The target is a bacterial AraC-type protein containing a helix-turn-helix domain: MSASSFHKHFRAVTSLSPLQFQKQLRLIEARRLMLAAGNTASSAAFAVGYESVPQFTREYRRMFGLPPARDMEAAKEKVRAAA

The starting binder is a nanobody of 126 residues: QVQLVESGGGLVQPGGSLRLSCAASGSIFLVWRKGWYRQAPGKQRELVAHIYSTGYIKYADSVKGRFTISRDNAKNTVYLQMNSLKPEDTAVYYCNEQSLVGDGSGSDDDTGYNSWGQGTQVTVSS

Computed backbone of the complex, before any changes:
Amino acid sequence: MSASSFHKHFRAVTSLSPLQFQKQLRLIEARRLMLAAGNTASSAAFAVGYESVPQFTREYRRMFGLPPARDMEAAKEKVRAAA
Amino acid sequence: QVQLVESGGGLVQPGGSLRLSCAASGSIFLVWRKGWYRQAPGKQRELVAHIYSTGYIKYADSVKGRFTISRDNAKNTVYLQMNSLKPEDTAVYYCNEQSLVGDGSGSDDDTGYNSWGQGTQVTVSS
Repeated sequence: MSASSFHKHFRAVTSLSPLQFQKQLRLIEARRLMLAAGNTASSAAFAVGYESVPQFTREYRRMFGLPPARDMEAAKEKVRAAA
Repeated sequence: QVQLVESGGGLVQPGGSLRLSCAASGSIFLVWRKGWYRQAPGKQRELVAHIYSTGYIKYADSVKGRFTISRDNAKNTVYLQMNSLKPEDTAVYYCNEQSLVGDGSGSDDDTGYNSWGQGTQVTVSS
């Protein structure tokens, strides 16, 4: 299987290239660290392999709709409202 | 490839209500944002509502308080409840799904996965 054929097949299944998929997994893990382990945005960004917190913040906002700090505030509000 | 099928459009009187549905078929791992757009004759397509994978929701100012976006992840379906409809809401309504992961260089909303439905007509007239 050629590299081009693999990428086409991977995209057909996931709708993403392998590199795009990996970036999404990093952002999902960073969010989990902030929600579950209490990481700051910068410590979560570093933990998942970002070298630039501003870049992490931009990509995070694109995927989740809010920057990391606002997303954590919104998650806290959902917990309070359900309680 | 993912196919999006809208339903629920129709003709309704001012003040009435409609509920649009958008069912997705196909394999989708990481759809970040689902939404509704609309296009009236002679106008550009405009955002109505977005819902993100986190549950964050954004509405166009013109529909806030009247429209509600929601989803059922088990059915891969997103809904738009439209209340207090006005003639200005007359348009073709399109469902959209996006993954906003760029090609590594920019923050272009059209990068990566971007899928549109065929559209459903909503007509509000007395």

Residues are numbered sequentially along each chain, without any antibody numbering scheme. The site is mostly helical. The binder's CDR1 lies against target T14, F21, Q24 and M63. CDR2 covers target R31, F64 and the loop residues G65 and L66, while CDR3 reaches target S15, Q20, K23, Q24 and R62.

All structures and outcomes here come from computation, not from experiment. Each mutant is built on the best design so far, called the template, and compared with it. Substitutions always refer to the binder.

We begin with S27V+T54F+S99W+Y113N. Binder T54 rests on target R31 and F64 and hydrogen-bonds with the F64 and K78 region, Y113 lies against target S15, and both serines only graze the target. Relative to the template, predicted affinity falls. No reliable pose emerges. Phenylalanine cannot supply threonine's hydroxyl bond to the F64 backbone, which is one possible cause.

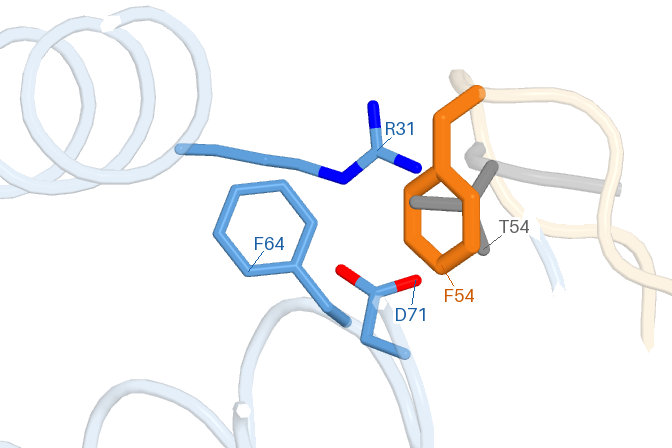
T54F beside target R31, F64 and D71, with the old side chain gray, the new one orange and the target blue. Only one of the repeated predictions is pictured each time, with dashes for its possible hydrogen bonds; the text counts only contacts that most of the models share.

In W32M+Y52Q+V101H+G102T, binder W32 starts out hydrogen-bonded to target Q24 and against M63, and Y52 covers target F64 and G65. V101 meets target Q20, K23 and Q24, while G102 brushes Q20 and R62. Grafting these substitutions onto the template loosens its predicted grip. The complex cannot be modelled with confidence, perhaps because two broad aromatic surfaces go at once.

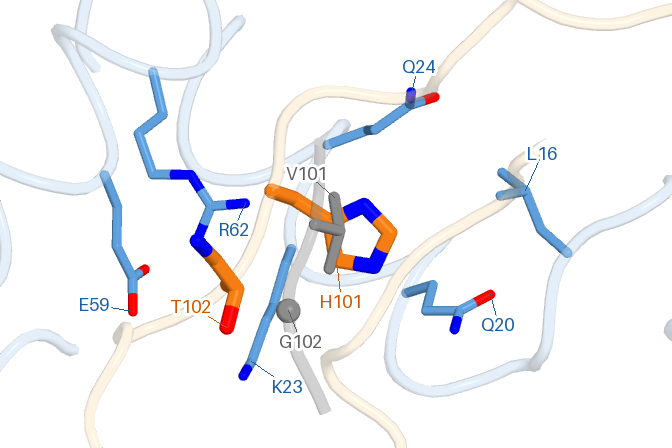
V101H+G102T among target Q20, K23, Q24 and R62.

Next comes W32N+T54F+G55Y+L100W. Besides W32 and T54, it replaces G55, at the fringe of target K78, and L100, which leans on target R62. Predicted binding worsens. With no trustworthy placement, we can only suspect that three new rings crowd the interface while asparagine covers too little of the tryptophan's footprint.

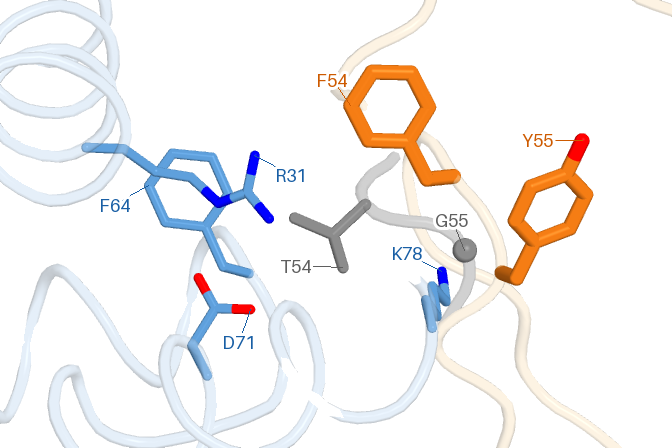
T54F+G55Y laid onto the template's pose, near target R31, F64, D71 and K78.

Y52L+Y113D removes the tyrosines facing target F64 and G65 on one side and S15 on the other. With the template as baseline, computed affinity drops. The pose is uncertain. Leucine is hydrophobic, but it may be a poor replacement for a flat ring lying over a glycine, where the target's backbone is exposed.

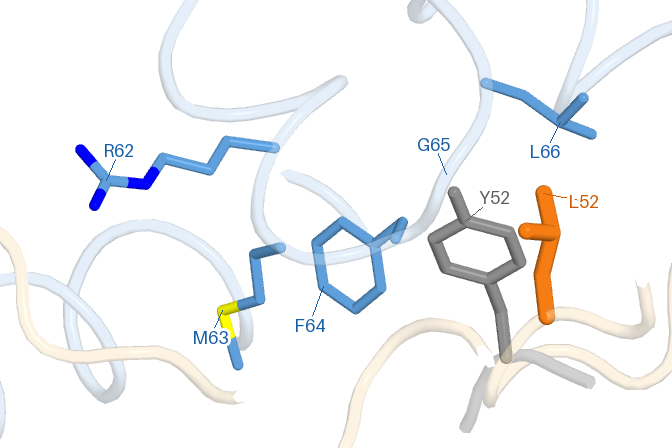
Y52L beside target M63, F64 and G65.

Y52Q+S107Q changes the same tyrosine over target F64 and G65, together with a CDR3 serine that has no lasting contact. The pair weakens the modelled grip. Again there is no dependable pose. Since only Y52 sits steadily in the interface, its loss is the likelier cause, although an effect of S107Q on the loop cannot be excluded.

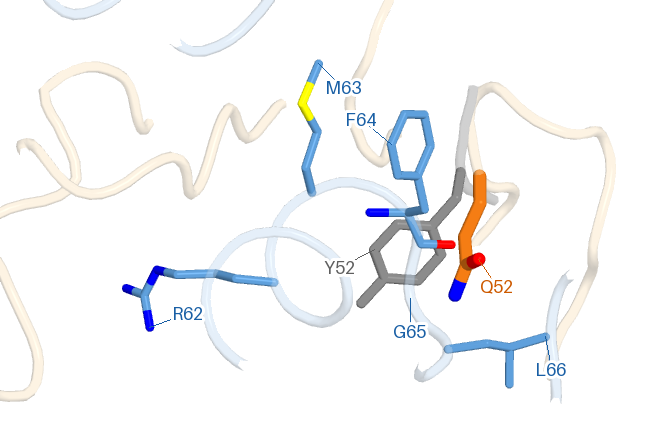
Y52Q near target M63, F64 and G65.

Consider S27N+F29M+L100G+V101T. Binder S27 skims target V13 and S15, F29 sits on T14 and F21, L100 on R62, and V101 against Q20, K23 and Q24. Predicted binding holds about level, and the template stays.

The binder shifts position. M29 and G100 make only faint contact, but N27 hydrogen-bonds to the backbone of target V13. T101 hydrogen-bonds to target Q20 and R62 and nestles against L27 and M63. These gains plausibly offset the lost packing.

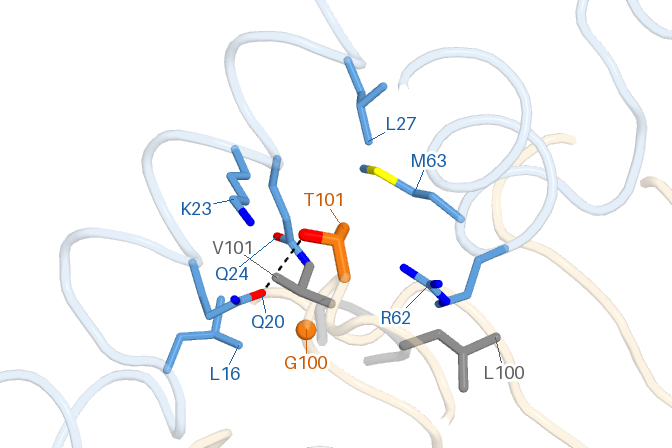
V101T+L100G among target Q20, Q24, L27, R62 and M63.

Y52V+T54Y alters both CDR2 residues that bear on target F64. Against the template, it lowers predicted affinity. No convincing complex forms. The ring effectively moves from position 52 to position 54, which may leave a gap over target G65 and too much bulk beside R31.

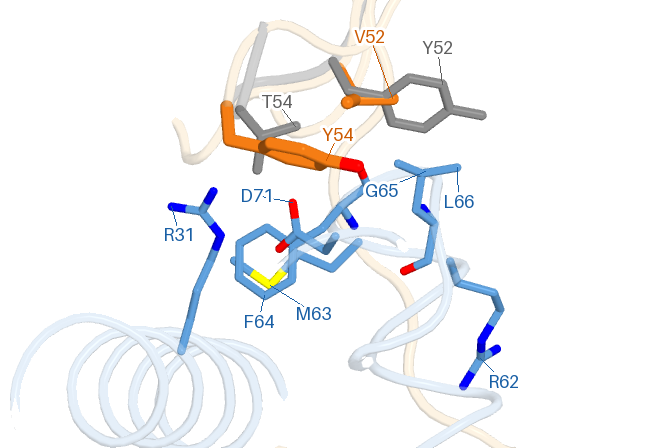
T54Y+Y52V superimposed on the template's pose, with target R31, F64 and G65.

S27T+F29V+L30I+Y52L replaces the peripheral S27, binder F29 and L30, which share target F21, and Y52 over target F64 and G65. Adding these loosens the computed grip. The binder's position is unresolved. Losing Y52 could again be responsible, as could the three β-branched residues, which restrict the backbone of CDR1.

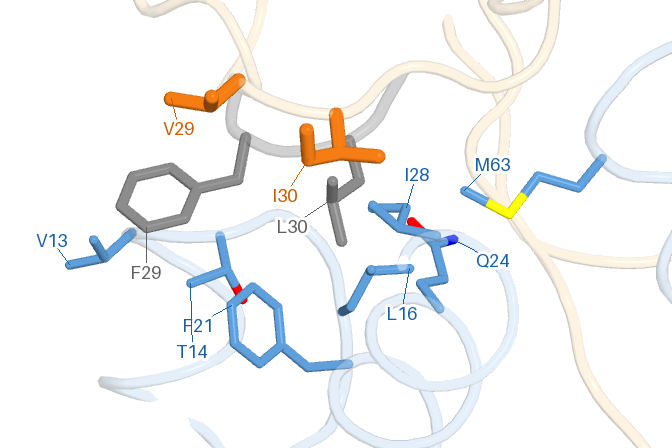
L30I+F29V placed on the template's pose, near target T14, F21 and Q24.

In F29K+S53T+Y56R+Y113L, the departing rings lie on target T14 and F21 (F29), G65 and L66 (Y56), and S15 (Y113), while S53 just reaches F64. Binding is predicted to worsen. No pose is credible. Lysine and arginine would bring charge to largely nonpolar patches, a plausible penalty.

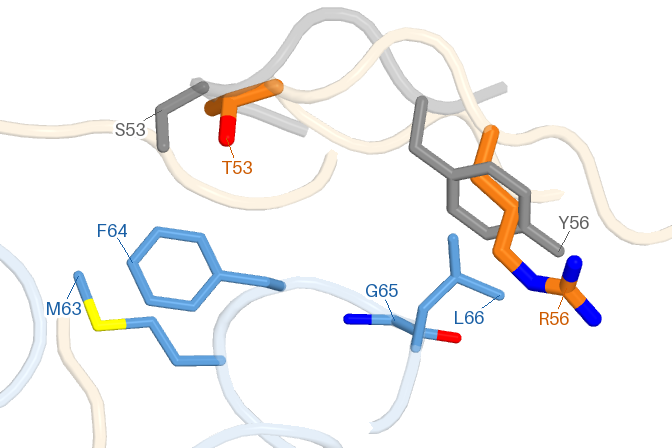
Y56R+S53T beside target F64, G65 and L66.

Now take I57T+L100M+T111V+G112A. Binder I57 has no stable contact, L100 rests on target R62, and T111 and G112 graze target Q20. Predicted affinity rises far above baseline, and this mutant becomes the template.

M100 reaches both target R62 and M63, and the backbone of V111 hydrogen-bonds to Q20. T57 and A112 add no notable contact. CDR1 also engages more: S27 bonds to the backbone of target V13, V31 meets Q24 and W32 meets L16. Flexible methionine may fit the surface better, and valine and alanine may steady CDR3, but the credit belongs to the whole set.

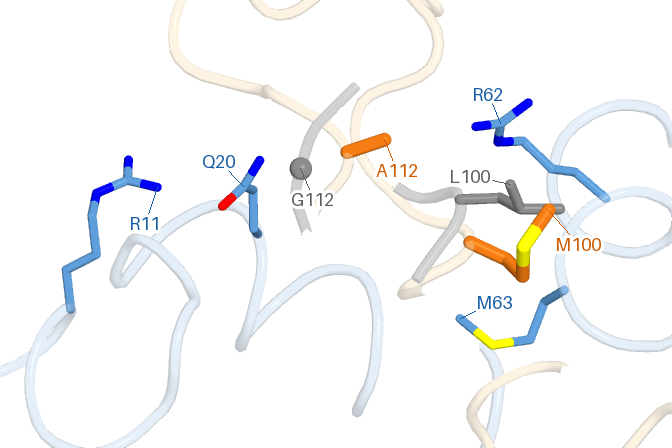
L100M+G112A with target Q20, R62 and M63.

D108S+Y113H changes an aspartate with no persistent contact and the tyrosine on target S15. Grafted onto the new template, it leaves the predicted grip essentially unchanged and is not kept. H113 still lies on S15, and S108 brushes target R62. Binder F29 gains target Q24 while S27 loses its bond to V13. Histidine seems an adequate ring for this spot.

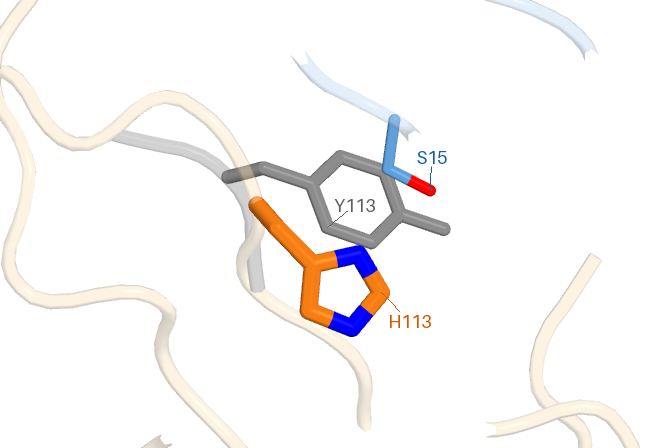
Y113H next to target S15.

T54N+Y56H+M100F+Y113S replaces the residues on target R31 and F64 (T54), G65 and L66 (Y56), R62 and M63 (M100), and S15 (Y113). Modelled binding becomes much worse.

The pose moves. N54 keeps the bond to the target F64 backbone and adds one to D71, but leaves R31. H56 retains the tyrosine's contacts, F100 keeps only R62, and S113 disengages. Binder I28 picks up target T14, but S27 loses its bond to V13, and W32 loses both L16 and its bond to Q24. The new contacts apparently cannot repay these losses.

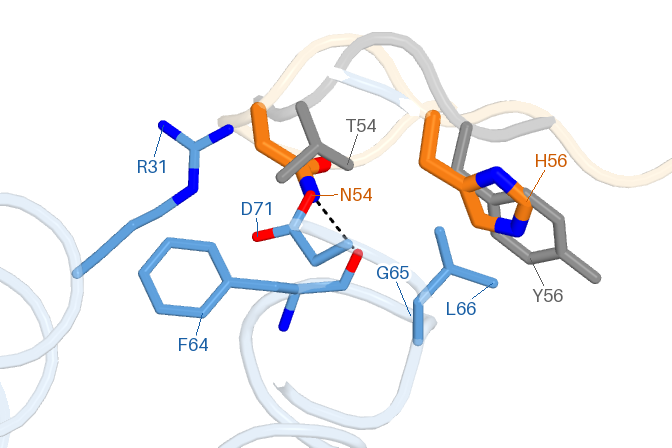
T54N+Y56H among target R31, F64, G65, L66 and D71.

S107P+Y113H alters a serine with no steady contact and, again, the tyrosine on target S15. Predicted affinity rises above the template's, and both substitutions are carried forward.

H113 stays on S15, and P107 makes no steady contact either. Elsewhere, binder D103 gains a hydrogen bond to target Q55, the V101 backbone gains one to R62, and F29 reaches Q24. V101 gives up Q24, and S27 its bond to V13. Since Y113H was neutral alongside D108S, proline stiffening CDR3 is an attractive explanation, though keeping D108 may also matter.

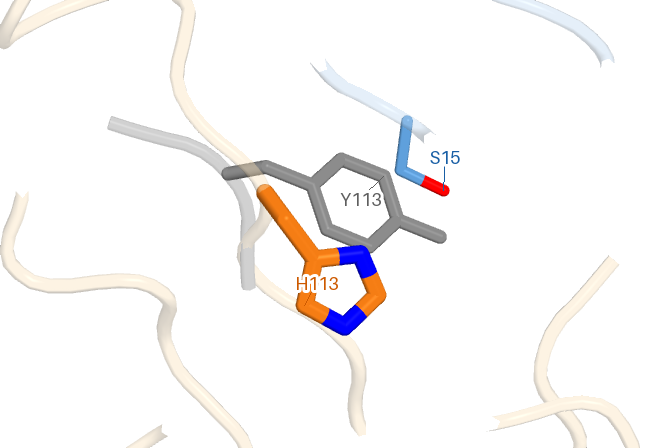
Y113H against target S15.

In F29G+S53R+Y56F+D108N, binder F29 starts on target T14, F21 and Q24, S53 at the edge of F64, and Y56 on G65 and L66. The backbone of D108 now hydrogen-bonds to target Q20. The graft greatly loosens the predicted grip. No reliable structure results. Removing the F29 side chain and forcing arginine in beside target F64 are both reasonable suspects.

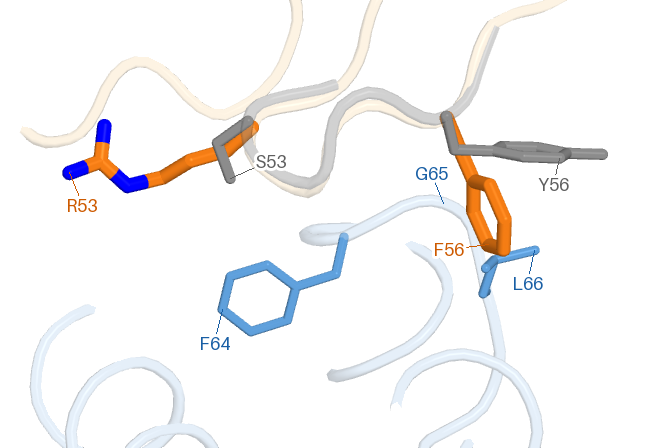
Y56F+S53R overlaid on the template's pose, by target F64, G65 and L66.

F29L+Y52S+S99L+G104F replaces F29, on target T14, F21 and Q24, and Y52, now spanning M63, F64 and G65. S99 and G104 make only glancing contacts, near target M63 and R62 respectively. Predicted binding worsens sharply. The pose is indeterminate, as in every earlier mutant lacking Y52, although the added CDR3 bulk may contribute.

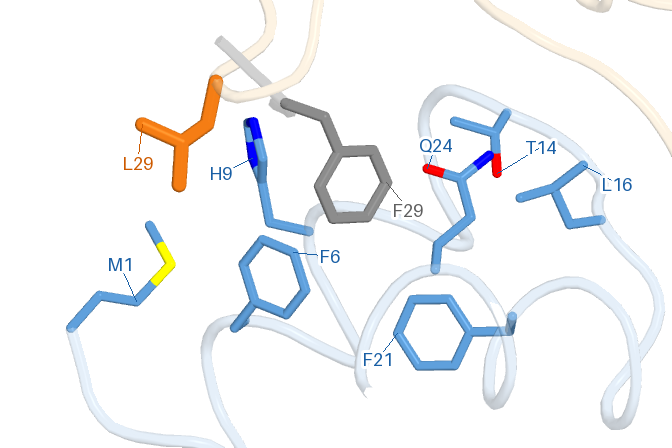
F29L near target T14, L16, F21 and Q24.

S53T+D108E lengthens or branches two side chains by one carbon each. Binder S53 grazes target F64, and D108 bonds through its backbone to target Q20. Computed affinity falls far below baseline. Neither new residue holds a contact, and binder F29 and W32 lose their packing and hydrogen bond, respectively, at target Q24. Even conservative changes may disturb how the loops sit, but we cannot tell which one does so here.

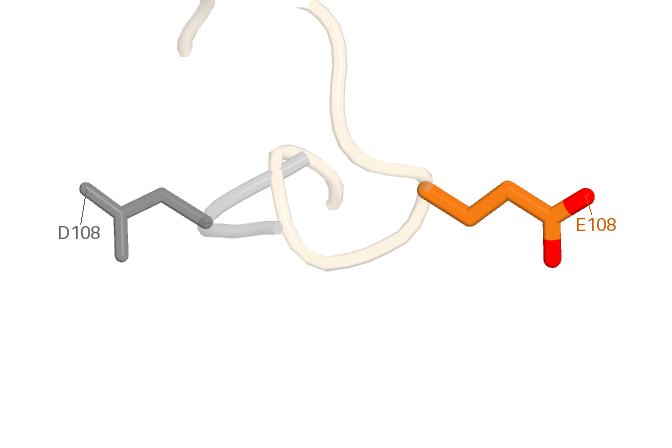
D108E, with the template laid onto the mutant's pose and no target residue close enough to be drawn.

D109Q+A112L changes an aspartate that skims target Q20, K23 and R62 and an alanine that skims Q20. The pair weakens the predicted grip. L112 packs against Q20 and binder F29 gains target L16, but Q109 loses contact and T54 leaves target R31. Removing a negative charge near a lysine and an arginine may cost more than the extra packing returns.

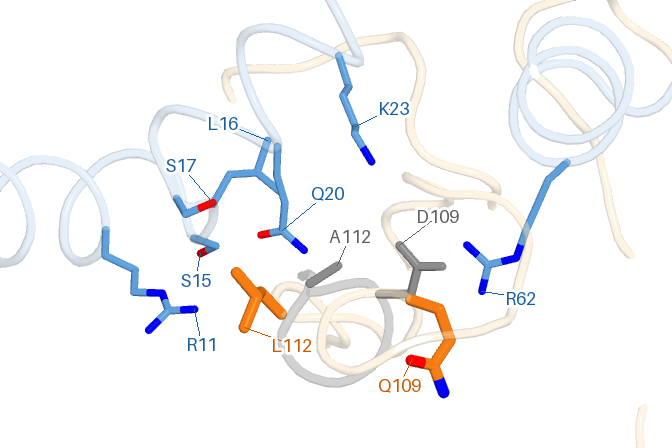
A112L+D109Q with target Q20, K23 and R62.

The best design overall carries I57T+L100M+S107P+T111V+G112A+Y113H. It is predicted to bind far better than the start, with moderate confidence in the modelled interface.

Its sequence is: QVQLVESGGGLVQPGGSLRLSCAASGSIFLVWRKGWYRQAPGKQRELVAHIYSTGYTKYADSVKGRFTISRDNAKNTVYLQMNSLKPEDTAVYYCNEQSMVGDGSGPDDDVAHNSWGQGTQVTVSS

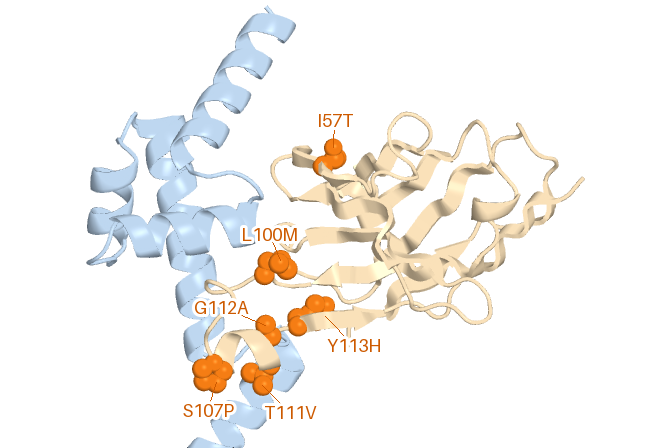
The final complex, with the target pale blue, the binder pale orange and the side chains that differ from the start as orange spheres.

What do the predictions favor against this target? In CDR2, they favor aromatic residues over target M63 to L66, supplied by Y52 and Y56, and a small polar T54 that bonds to the F64 backbone while touching R31. In CDR1, they favor F29 on target T14 and F21, V31 on Q24 and I28, and W32 on L16 with its hydrogen bond to Q24.

In CDR3, the favored design places flexible M100 on target R62, compact V101 against Q20 and K23, and a ring at 113 on S15. Binder D103 bonds to target Q55 and forms a salt bridge with R58. P107, V111 and A112 may help by shaping the loop.

The predictions argue against nonaromatic residues at 52, rings at 54, positive charge at 29 or 56, larger residues at 53, and casual changes to D108 and D109. Because every mutant combines substitutions, each of these preferences remains an inference.